Biochemist: The target is a bacterial protein annotated as containing a peptidase C-terminal archaeal/bacterial domain.

Target sequence: MAISSPDGDVTMGMERVDTGKDLISPSSGYTDWVGTIPVTGAYQLIISTNNPDTYYFLMLEIPANIFFETGATSETISGYVEVFQDFHPDVITRVRYMAYAREDQTMEISLGSPNLDSLAIGVIGQSDGKEYINYEVKSNHFEMDLPSTQGYFIDIYSVGGVSTDFSLQVEIE

Starting minibinder: MVEITAKKEKGKLIVRITVPIKLGNTPLLLPVESRLRVVNDDDDDDDNQEVVLEDLIVYYKDDEGVYIQRN

Co-folded model of the target and the binder:
Amino acid sequence: MAISSPDGDVTMGMERVDTGKDLISPSSGYTDWVGTIPVTGAYQLIISTNNPDTYYFLMLEIPANIFFETGATSETISGYVEVFQDFHPDVITRVRYMAYAREDQTMEISLGSPNLDSLAIGVIGQSDGKEYINYEVKSNHFEMDLPSTQGYFIDIYSVGGVSTDFSLQVEIE
Amino acid sequence: MVEITAKKEKGKLIVRITVPIKLGNTPLLLPVESRLRVVNDDDDDDDNQEVVLEDLIVYYKDDEGVYIQRN
């Protein structure tokens, strides 16, 4: 989760409603945070400032897990990526998925879309932090023998400034 | 449903955004932005000041649809 403001005088917090416990303390001063949502439920995002007249932009991103059916090595997902260029032209929007895979398996990713030329794949190892491919490559296909057993983030970026539907096929063998 | 409130708490302007988060197979991306401003009711003390949100934009998308609010 991230928050920005023109004067840098806005802070953020996050609280689980049913317990009242903070995931992010408003007093921490964080403008950027990465963590785990523990359960499905209601959460309260908290924006705090001493400035009597200010502006803020807050972004919350929660990845989705890719689960394969028993006996399946492939999964196809329908998704949508929205862009916010009208008010945040420097932000490259993505949707983020996660798939667990083992060392020596082969991962293959294929995108389909009416606006395929505007999309790009990113793959980052969750445990090793390595970028196996990034959005600057502007690839709509990825295939690699995996070097580590870990979670892999699979990111679908809109690099052409277009909101669009896509199909995502992920195969792990 | 997304619920948004703004008020003055302990001398600070506070916006609270209540979001239903569903862990599952659909990624969530929730941008929220607005102008946050104190409304002065002339000569009232700090305890009576109101906080308003202007130019509010909220995008909330899940499996069922898109929620968009703009002022």

Structural biologist: All the structures and binding effects we discuss are computed predictions, not measurements.

Biochemist: Is it favourable to swap the binder's Arg16 to Trp, Leu23 to Tyr, Ser34 to Ile and Arg37 to Trp? On the target, Arg16 hydrogen-bonds to Gln44, Leu23 rests against Ile37 and Val39, Ser34 hydrogen-bonds to Tyr56, and Arg37 touches Asp53.

Structural biologist: No, it is predicted to be very unfavourable, with no reliable bound arrangement. Bulkier replacements may crowd the interface, but no single swap can be blamed.

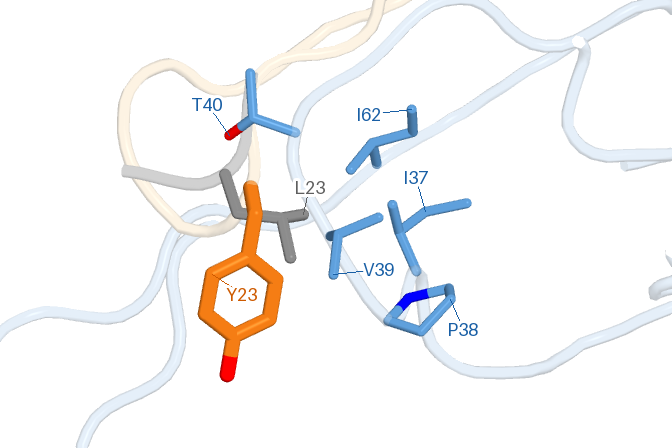
Leu23 to Tyr near target Ile37, Val39 and Thr40, with the old side chain gray, the new one orange and target residues blue. Here and below, any dashes link polar atoms that lie close in one sampled model; the text goes by what most predictions agree on, which may be fewer bonds.

Biochemist: Does Val38 to Trp help or hurt? The valine touches target Pro52 and makes a backbone hydrogen bond with it.

Structural biologist: It hurts predicted binding. Trp keeps both interactions, while elsewhere binder Val15 loses its packing on target Ile47, and binder Lys61 on target Tyr80. The local contacts don't explain the decline.

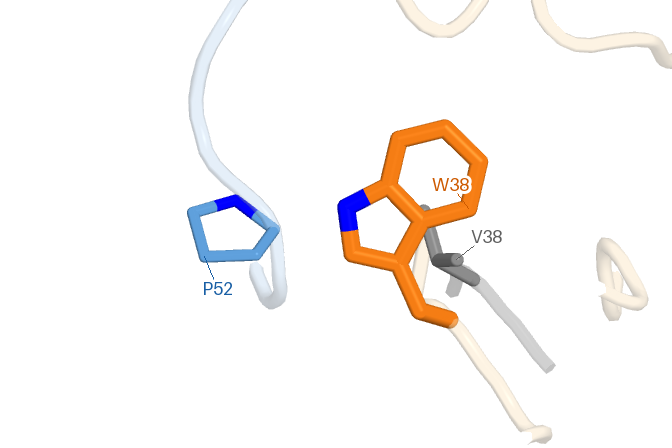
Val38 to Trp beside target Pro52.

Biochemist: Would Leu13 to Arg, Ile21 to Glu, Leu23 to Ala and Leu53 to Met reinforce the interaction? Leu13 touches target Pro52, Ile21 nestles among target Ile37, Tyr43 and Ile62, Leu23 adjoins that patch, and Leu53 grazes target Tyr56.

Structural biologist: No, it is likely to be badly undermined, and no dependable pose emerges. Burying a charge among hydrophobic residues at position 21 is a plausible cause, though untested alone.

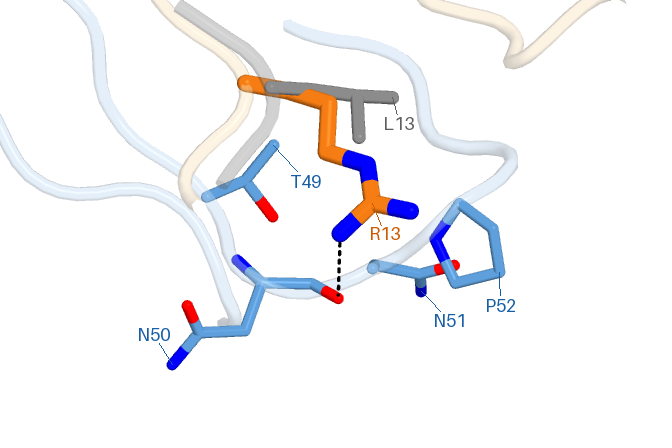
Leu13 to Arg near target Thr49, Asn50 and Pro52.

Biochemist: Should we expect improvement from Leu13 to Arg, Arg16 to His, Pro20 to Asn and Arg37 to Asn? The originals meet target Pro52, Gln44, Gly41 and Asp53 respectively, Pro20 only faintly.

Structural biologist: No, expect a steep decline. Arg13 keeps its backbone bond to target Thr49, and Asn37 still touches target Asp53. But His16 packs against target Gln44 and Ile46 without a hydrogen bond, and binder Thr18 also loses its bond to Gln44. Those polar losses may contribute.

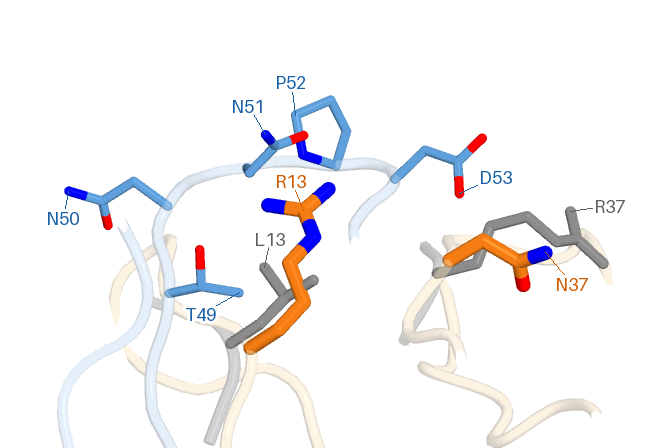
Leu13 to Arg and Arg37 to Asn along target Thr49 through Asp53.

Biochemist: Rank Leu13 to Ile, Leu23 to Ser, Leu30 to Ala and Leu53 to Ala against the current lead, still the starting design. Those leucines touch target Pro52, Ile37 and Val39, Leu60, and, marginally, Tyr56.

Structural biologist: The lead is predicted to bind more strongly. Ile13 adds packing on target Thr49, and Ser23 trades packing on target Ile37 for a hydrogen bond to its backbone. Ala30 keeps only its backbone bond, and Ala53 has no lasting contact. Reduced hydrophobic coverage probably outweighs the gains.

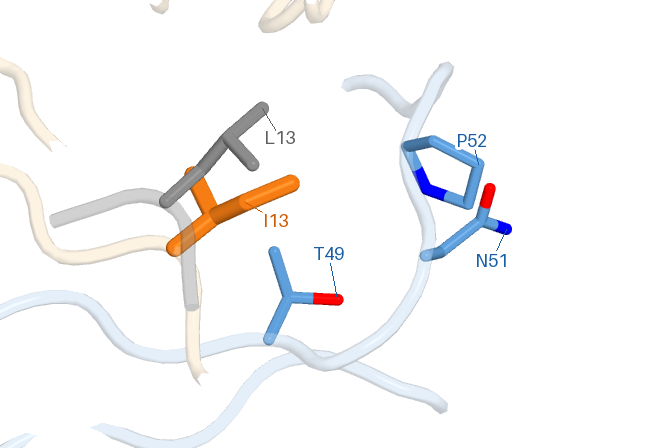
Leu13 to Ile near target Thr49 and Pro52.

Biochemist: Does Pro31 to Asn make a better or worse binder? The proline sits within a binder strand, against target Phe57, Met59 and Phe84.

Structural biologist: A better one, by prediction, so it becomes the current lead. Asn31 lies against target Phe57 and Phe87. Binder Tyr59 also reaches Phe87, binder Ile68 meets target Phe84, and binder Lys61 bonds to the backbone of target Tyr80, although some nearby contacts go. Proline suits strands poorly, so removing it may let this face settle.

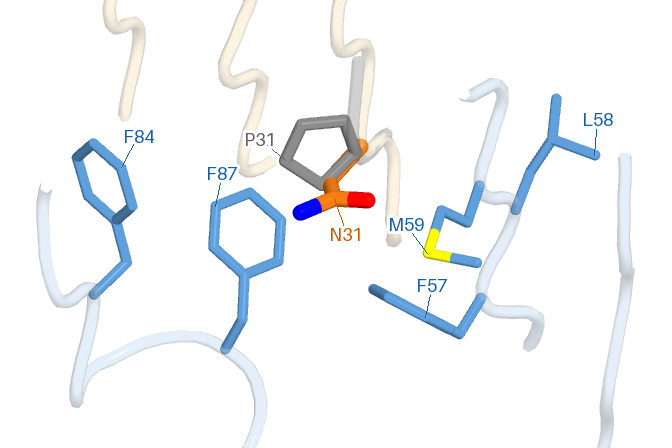
Pro31 to Asn near target Phe57, Met59, Phe84 and Phe87.

Biochemist: Is Leu36 to Ile favourable? The leucine has a backbone bond to target Thr54 and leans on target Tyr56.

Structural biologist: It looks neutral in the prediction and isn't kept. Ile preserves both interactions and adds packing on Thr54. Either hydrophobic shape seems to fit.

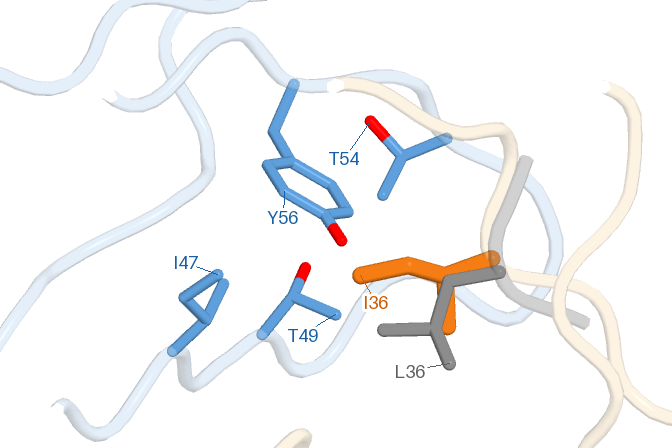
Leu36 to Ile near target Thr54 and Tyr56.

Biochemist: Does Glu33 to Ser help or hurt? The glutamate hydrogen-bonds to target Tyr55 and lies against that ring, Phe57 and Phe87.

Structural biologist: Neither, according to the model, so the lead stays. Ser keeps only the Phe57 contact, suggesting that the hydrogen bond adds little, perhaps because water satisfies those groups equally well.

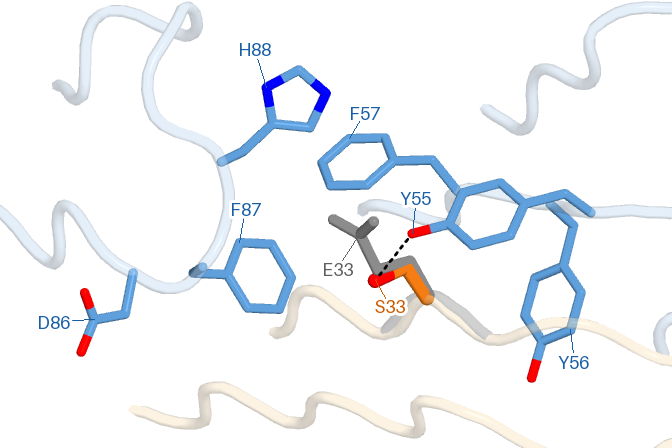
Glu33 to Ser near target Tyr55, Phe57 and Phe87.

Biochemist: Is binding likely to be reinforced by Val15 to Tyr, Pro27 to Arg, Val32 to Ala and Leu53 to Glu? Val15 touches target Ile47, and Pro27 touches target Ala64, Val95 and Tyr97. Val32 leans on target Tyr56, which Leu53 just brushes.

Structural biologist: No, it is likely to be greatly weakened. Tyr15 reaches Tyr56, but Ala32 stops packing there and binder Ser34 loses its side-chain bond to it. Arg27 lets go of Tyr97, and Glu53 makes no steady contact. Disruption around Tyr56 may matter, though nothing isolates it.

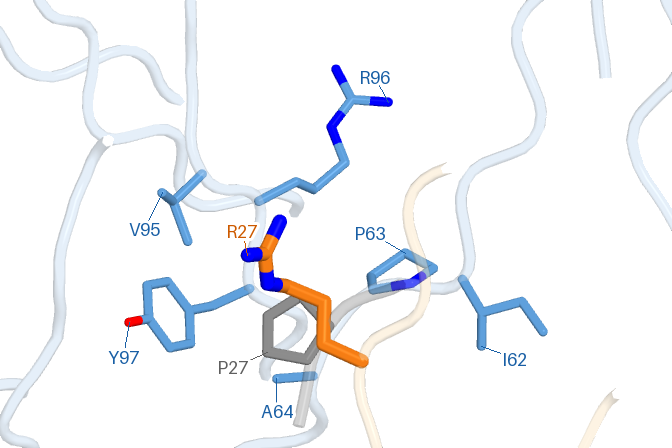
Pro27 to Arg near target Ala64, Val95 and Tyr97.

Biochemist: Should we expect improvement from Glu3 to Thr, Asn31 to Met, Glu33 to Ser and Leu36 to Ile? Glu3 has no regular target contact, Asn31 touches target Phe57 and Phe87, and the other two meet target Tyr55 and Tyr56 as before.

Structural biologist: Yes, improvement is expected, and the current lead now takes all four. Met31 spans target Phe57, Met59, Phe87 and Val91, a hydrophobic patch that should suit its flexible, nonpolar chain. Ser33 touches both phenylalanines, Ile36 adds packing on target Thr54, and Thr3 stays out of contact. The swaps at 33 and 36 were neutral alone, making Met31 a plausible but unproven contributor.

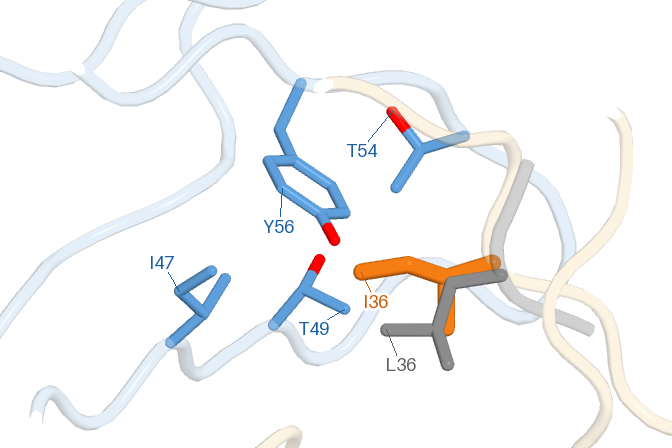
Leu36 to Ile beside target Thr54 and Tyr56.

Biochemist: How do Leu29 to Ile, Leu30 to Pro, Arg37 to Val and Tyr59 to Ile rank against the lead? Leu29 touches target Met59 and Glu61, Leu30 pairs with target Leu60's backbone, and Arg37 touches target Asp53. Tyr59 hydrogen-bonds to target Glu82 and lies against target Phe84 and Phe87.

Structural biologist: The lead appears stronger in the prediction. Ile59 keeps the phenylalanine contacts but has no hydroxyl for Glu82. Ile29 loses Glu61, and Val37 hardly reaches Asp53. Pro30 retains a backbone bond, though it may strain the strand. Several losses probably add up.

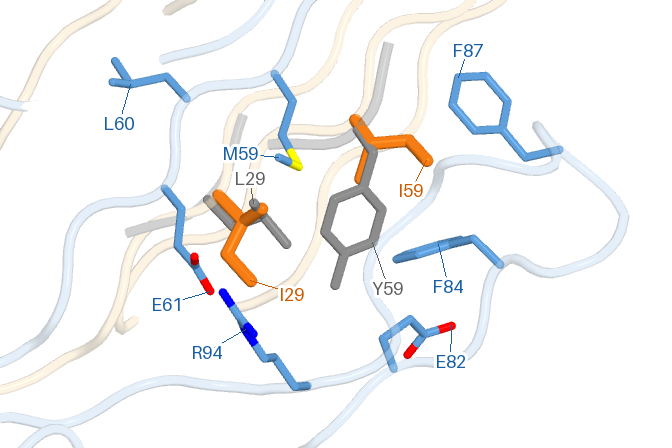
Tyr59 to Ile and Leu29 to Ile near target Met59, Glu61, Glu82, Phe84 and Phe87.

Biochemist: Is the binder better or worse with Leu13 to Lys, Met31 to Phe, Ser33 to Glu and Ile36 to Leu? Leu13 rests on target Thr49 and Pro52, while the others hold the contacts they made on joining the lead.

Structural biologist: Worse, as modelled. Lys13 gives up Pro52 for a bond to target Asn50's backbone. Phe31 touches target Met59 and Phe84 but misses Phe57, Phe87 and Val91. Glu33 bonds to target Tyr55 and His88, and Leu36 shifts toward target Thr49. Those two reversions undo individually neutral swaps, so I suspect positions 13 and 31.

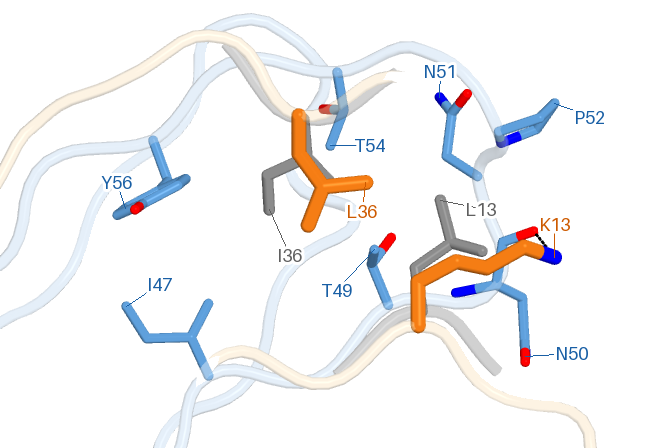
Leu13 to Lys and Ile36 to Leu near target Thr49, Asn50, Pro52 and Tyr56.

Biochemist: Are Ile14 to Tyr, Ser33 to Asn, Val38 to Met and Val66 to Leu favourable together? The originals touch target Ser48, Phe57 and Phe87, Pro52, and Glu82, in that order.

Structural biologist: They are predicted to be neutral and aren't carried forward. Each keeps its contacts, and Tyr14 adds target Ile46. These positions seem to allow some variety, unless the effects cancel.

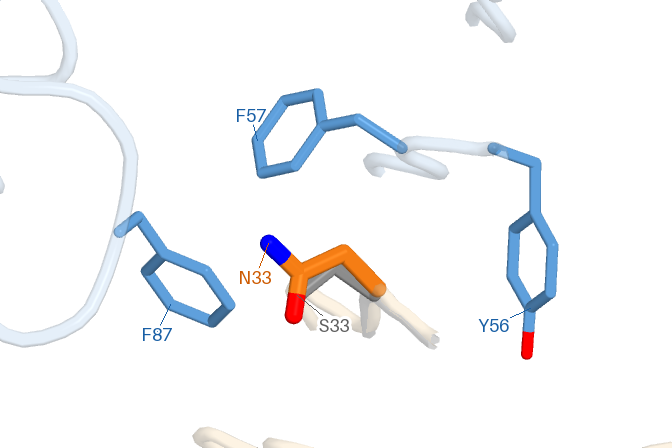
Ser33 to Asn near target Phe57 and Phe87.

Biochemist: Do Ile14 to Met, Arg16 to Trp, Ser33 to Leu and Val66 to Glu help or hurt? Arg16 hydrogen-bonds to target Gln44, and the rest sit as in the previous question.

Structural biologist: They hurt, the model says. Met14 and Leu33 keep their contacts, but Glu66 puts a negative charge beside target Glu82. Trp16 packs against target Gln44 and Ile46, while the Gln44 bonds from binder positions 16 and 18 vanish. Repulsion and lost hydrogen bonds could both contribute.

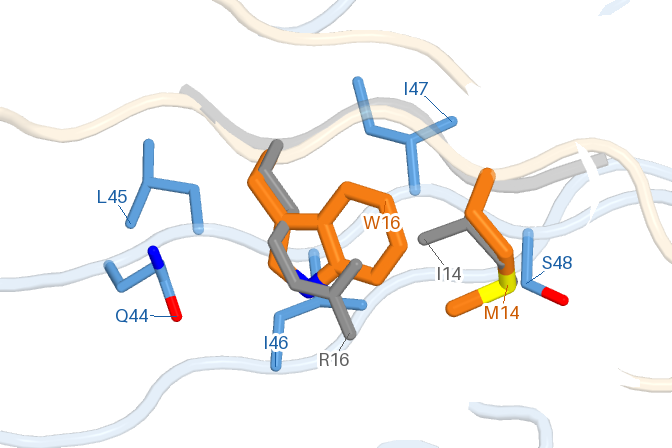
Arg16 to Trp and Ile14 to Met near target Gln44, Ile46 and Ser48.

Biochemist: Is Val38 to Pro likely to reinforce binding? The valine still has its packing and backbone bond with target Pro52.

Structural biologist: No, it likely undermines it. Pro38 scarcely meets Pro52, and the bond is gone. Proline has no backbone NH to donate, which probably frays this end of the strand pairing.

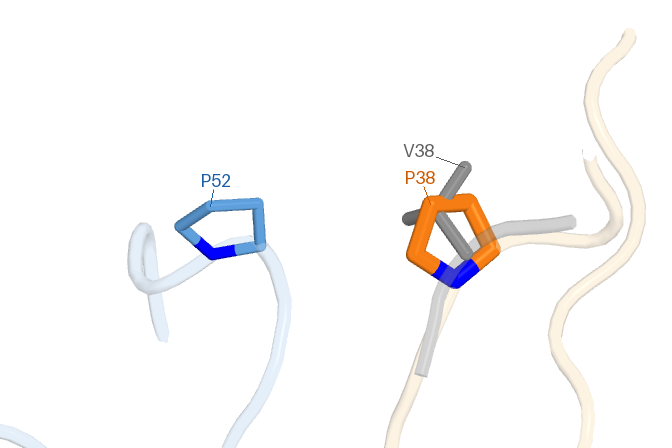
Val38 to Pro beside target Pro52.

Biochemist: Should Pro27 to Leu bring improvement? This loop proline touches target Ala64, Val95 and Tyr97.

Structural biologist: No, expect no meaningful change, so the lead stands. Leu keeps only Ala64, suggesting that the other two contacts contribute little.

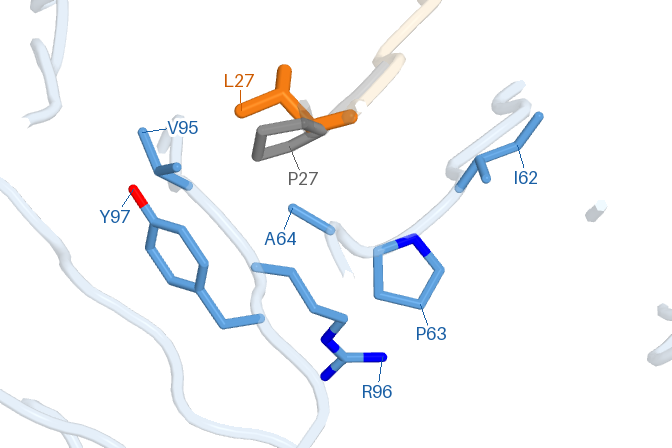
Pro27 to Leu near target Ala64, Val95 and Tyr97.

Biochemist: Rank Leu29 to Val, Leu30 to Arg, Ile36 to Ser and Leu56 to Met against the lead. Leu29 touches target Met59 and Glu61, and Leu30 pairs with target Leu60. Ile36 covers target Thr54 and Tyr56, and Leu56 skims that tyrosine.

Structural biologist: The lead is predicted to bind far more strongly. Val29 makes only glancing contacts, Arg30 brings charge against hydrophobic Leu60, and Met56 drifts out of contact. Ser36 exchanges its packing for a hydrogen bond to Tyr56, which probably cannot make up for so much lost nonpolar contact.

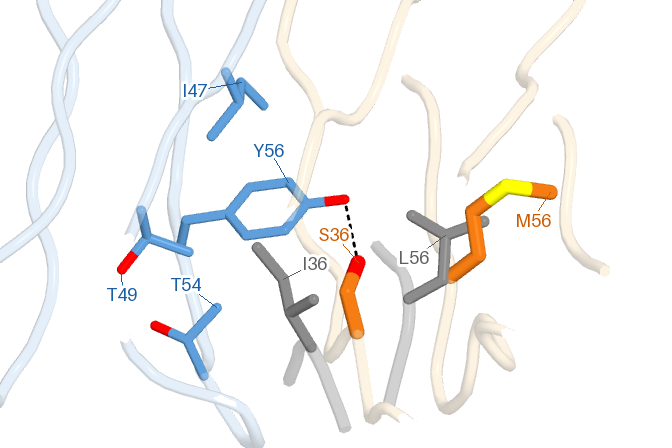
Ile36 to Ser and Leu56 to Met near target Thr54 and Tyr56.

Biochemist: Which design is best overall?

Structural biologist: The one carrying Thr3, Met31, Ser33 and Ile36. It is predicted to bind better than the start, with a confidently modelled interface.

Final sequence: MVTITAKKEKGKLIVRITVPIKLGNTPLLLMVSSRIRVVNDDDDDDDNQEVVLEDLIVYYKDDEGVYIQRN

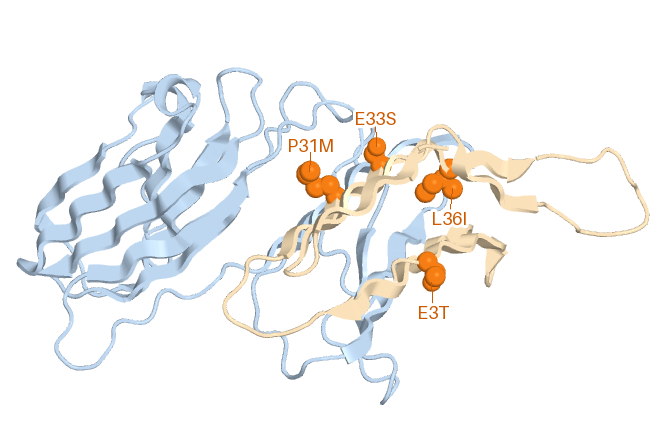
The final complex, with the target pale blue, the binder pale orange and side chains that differ from the start as orange spheres.

Biochemist: What does this target want from a binder?

Structural biologist: The predictions favour two binder strands, roughly residues 13 to 21 and 28 to 38, paired through their backbones with target Gly41 to Thr49 and Pro52 to Ile62. Hydrophobic side chains appear to suit binder positions 13, 15, 17, 19, 21, 23, 28 to 30, 32 and 36. Met31 fits the target patch around Phe57 and Phe87. Polar partners complete the interface: binder Arg16 and Thr18 for target Gln44, Ser34 for target Tyr56, Arg35 for target Asp53, and Tyr59, Lys61 and Arg70 for target Glu82 and Asp86. Binder positions 27 and 33 look tolerant.

Single swaps argue against Pro at 31 and against Pro or Trp at 38. Less certainly, because the evidence comes from combined swaps, the predictions disfavour shrinking or charging the hydrophobic contacts, losing the bonds to target Gln44, and placing an acid beside target Glu82.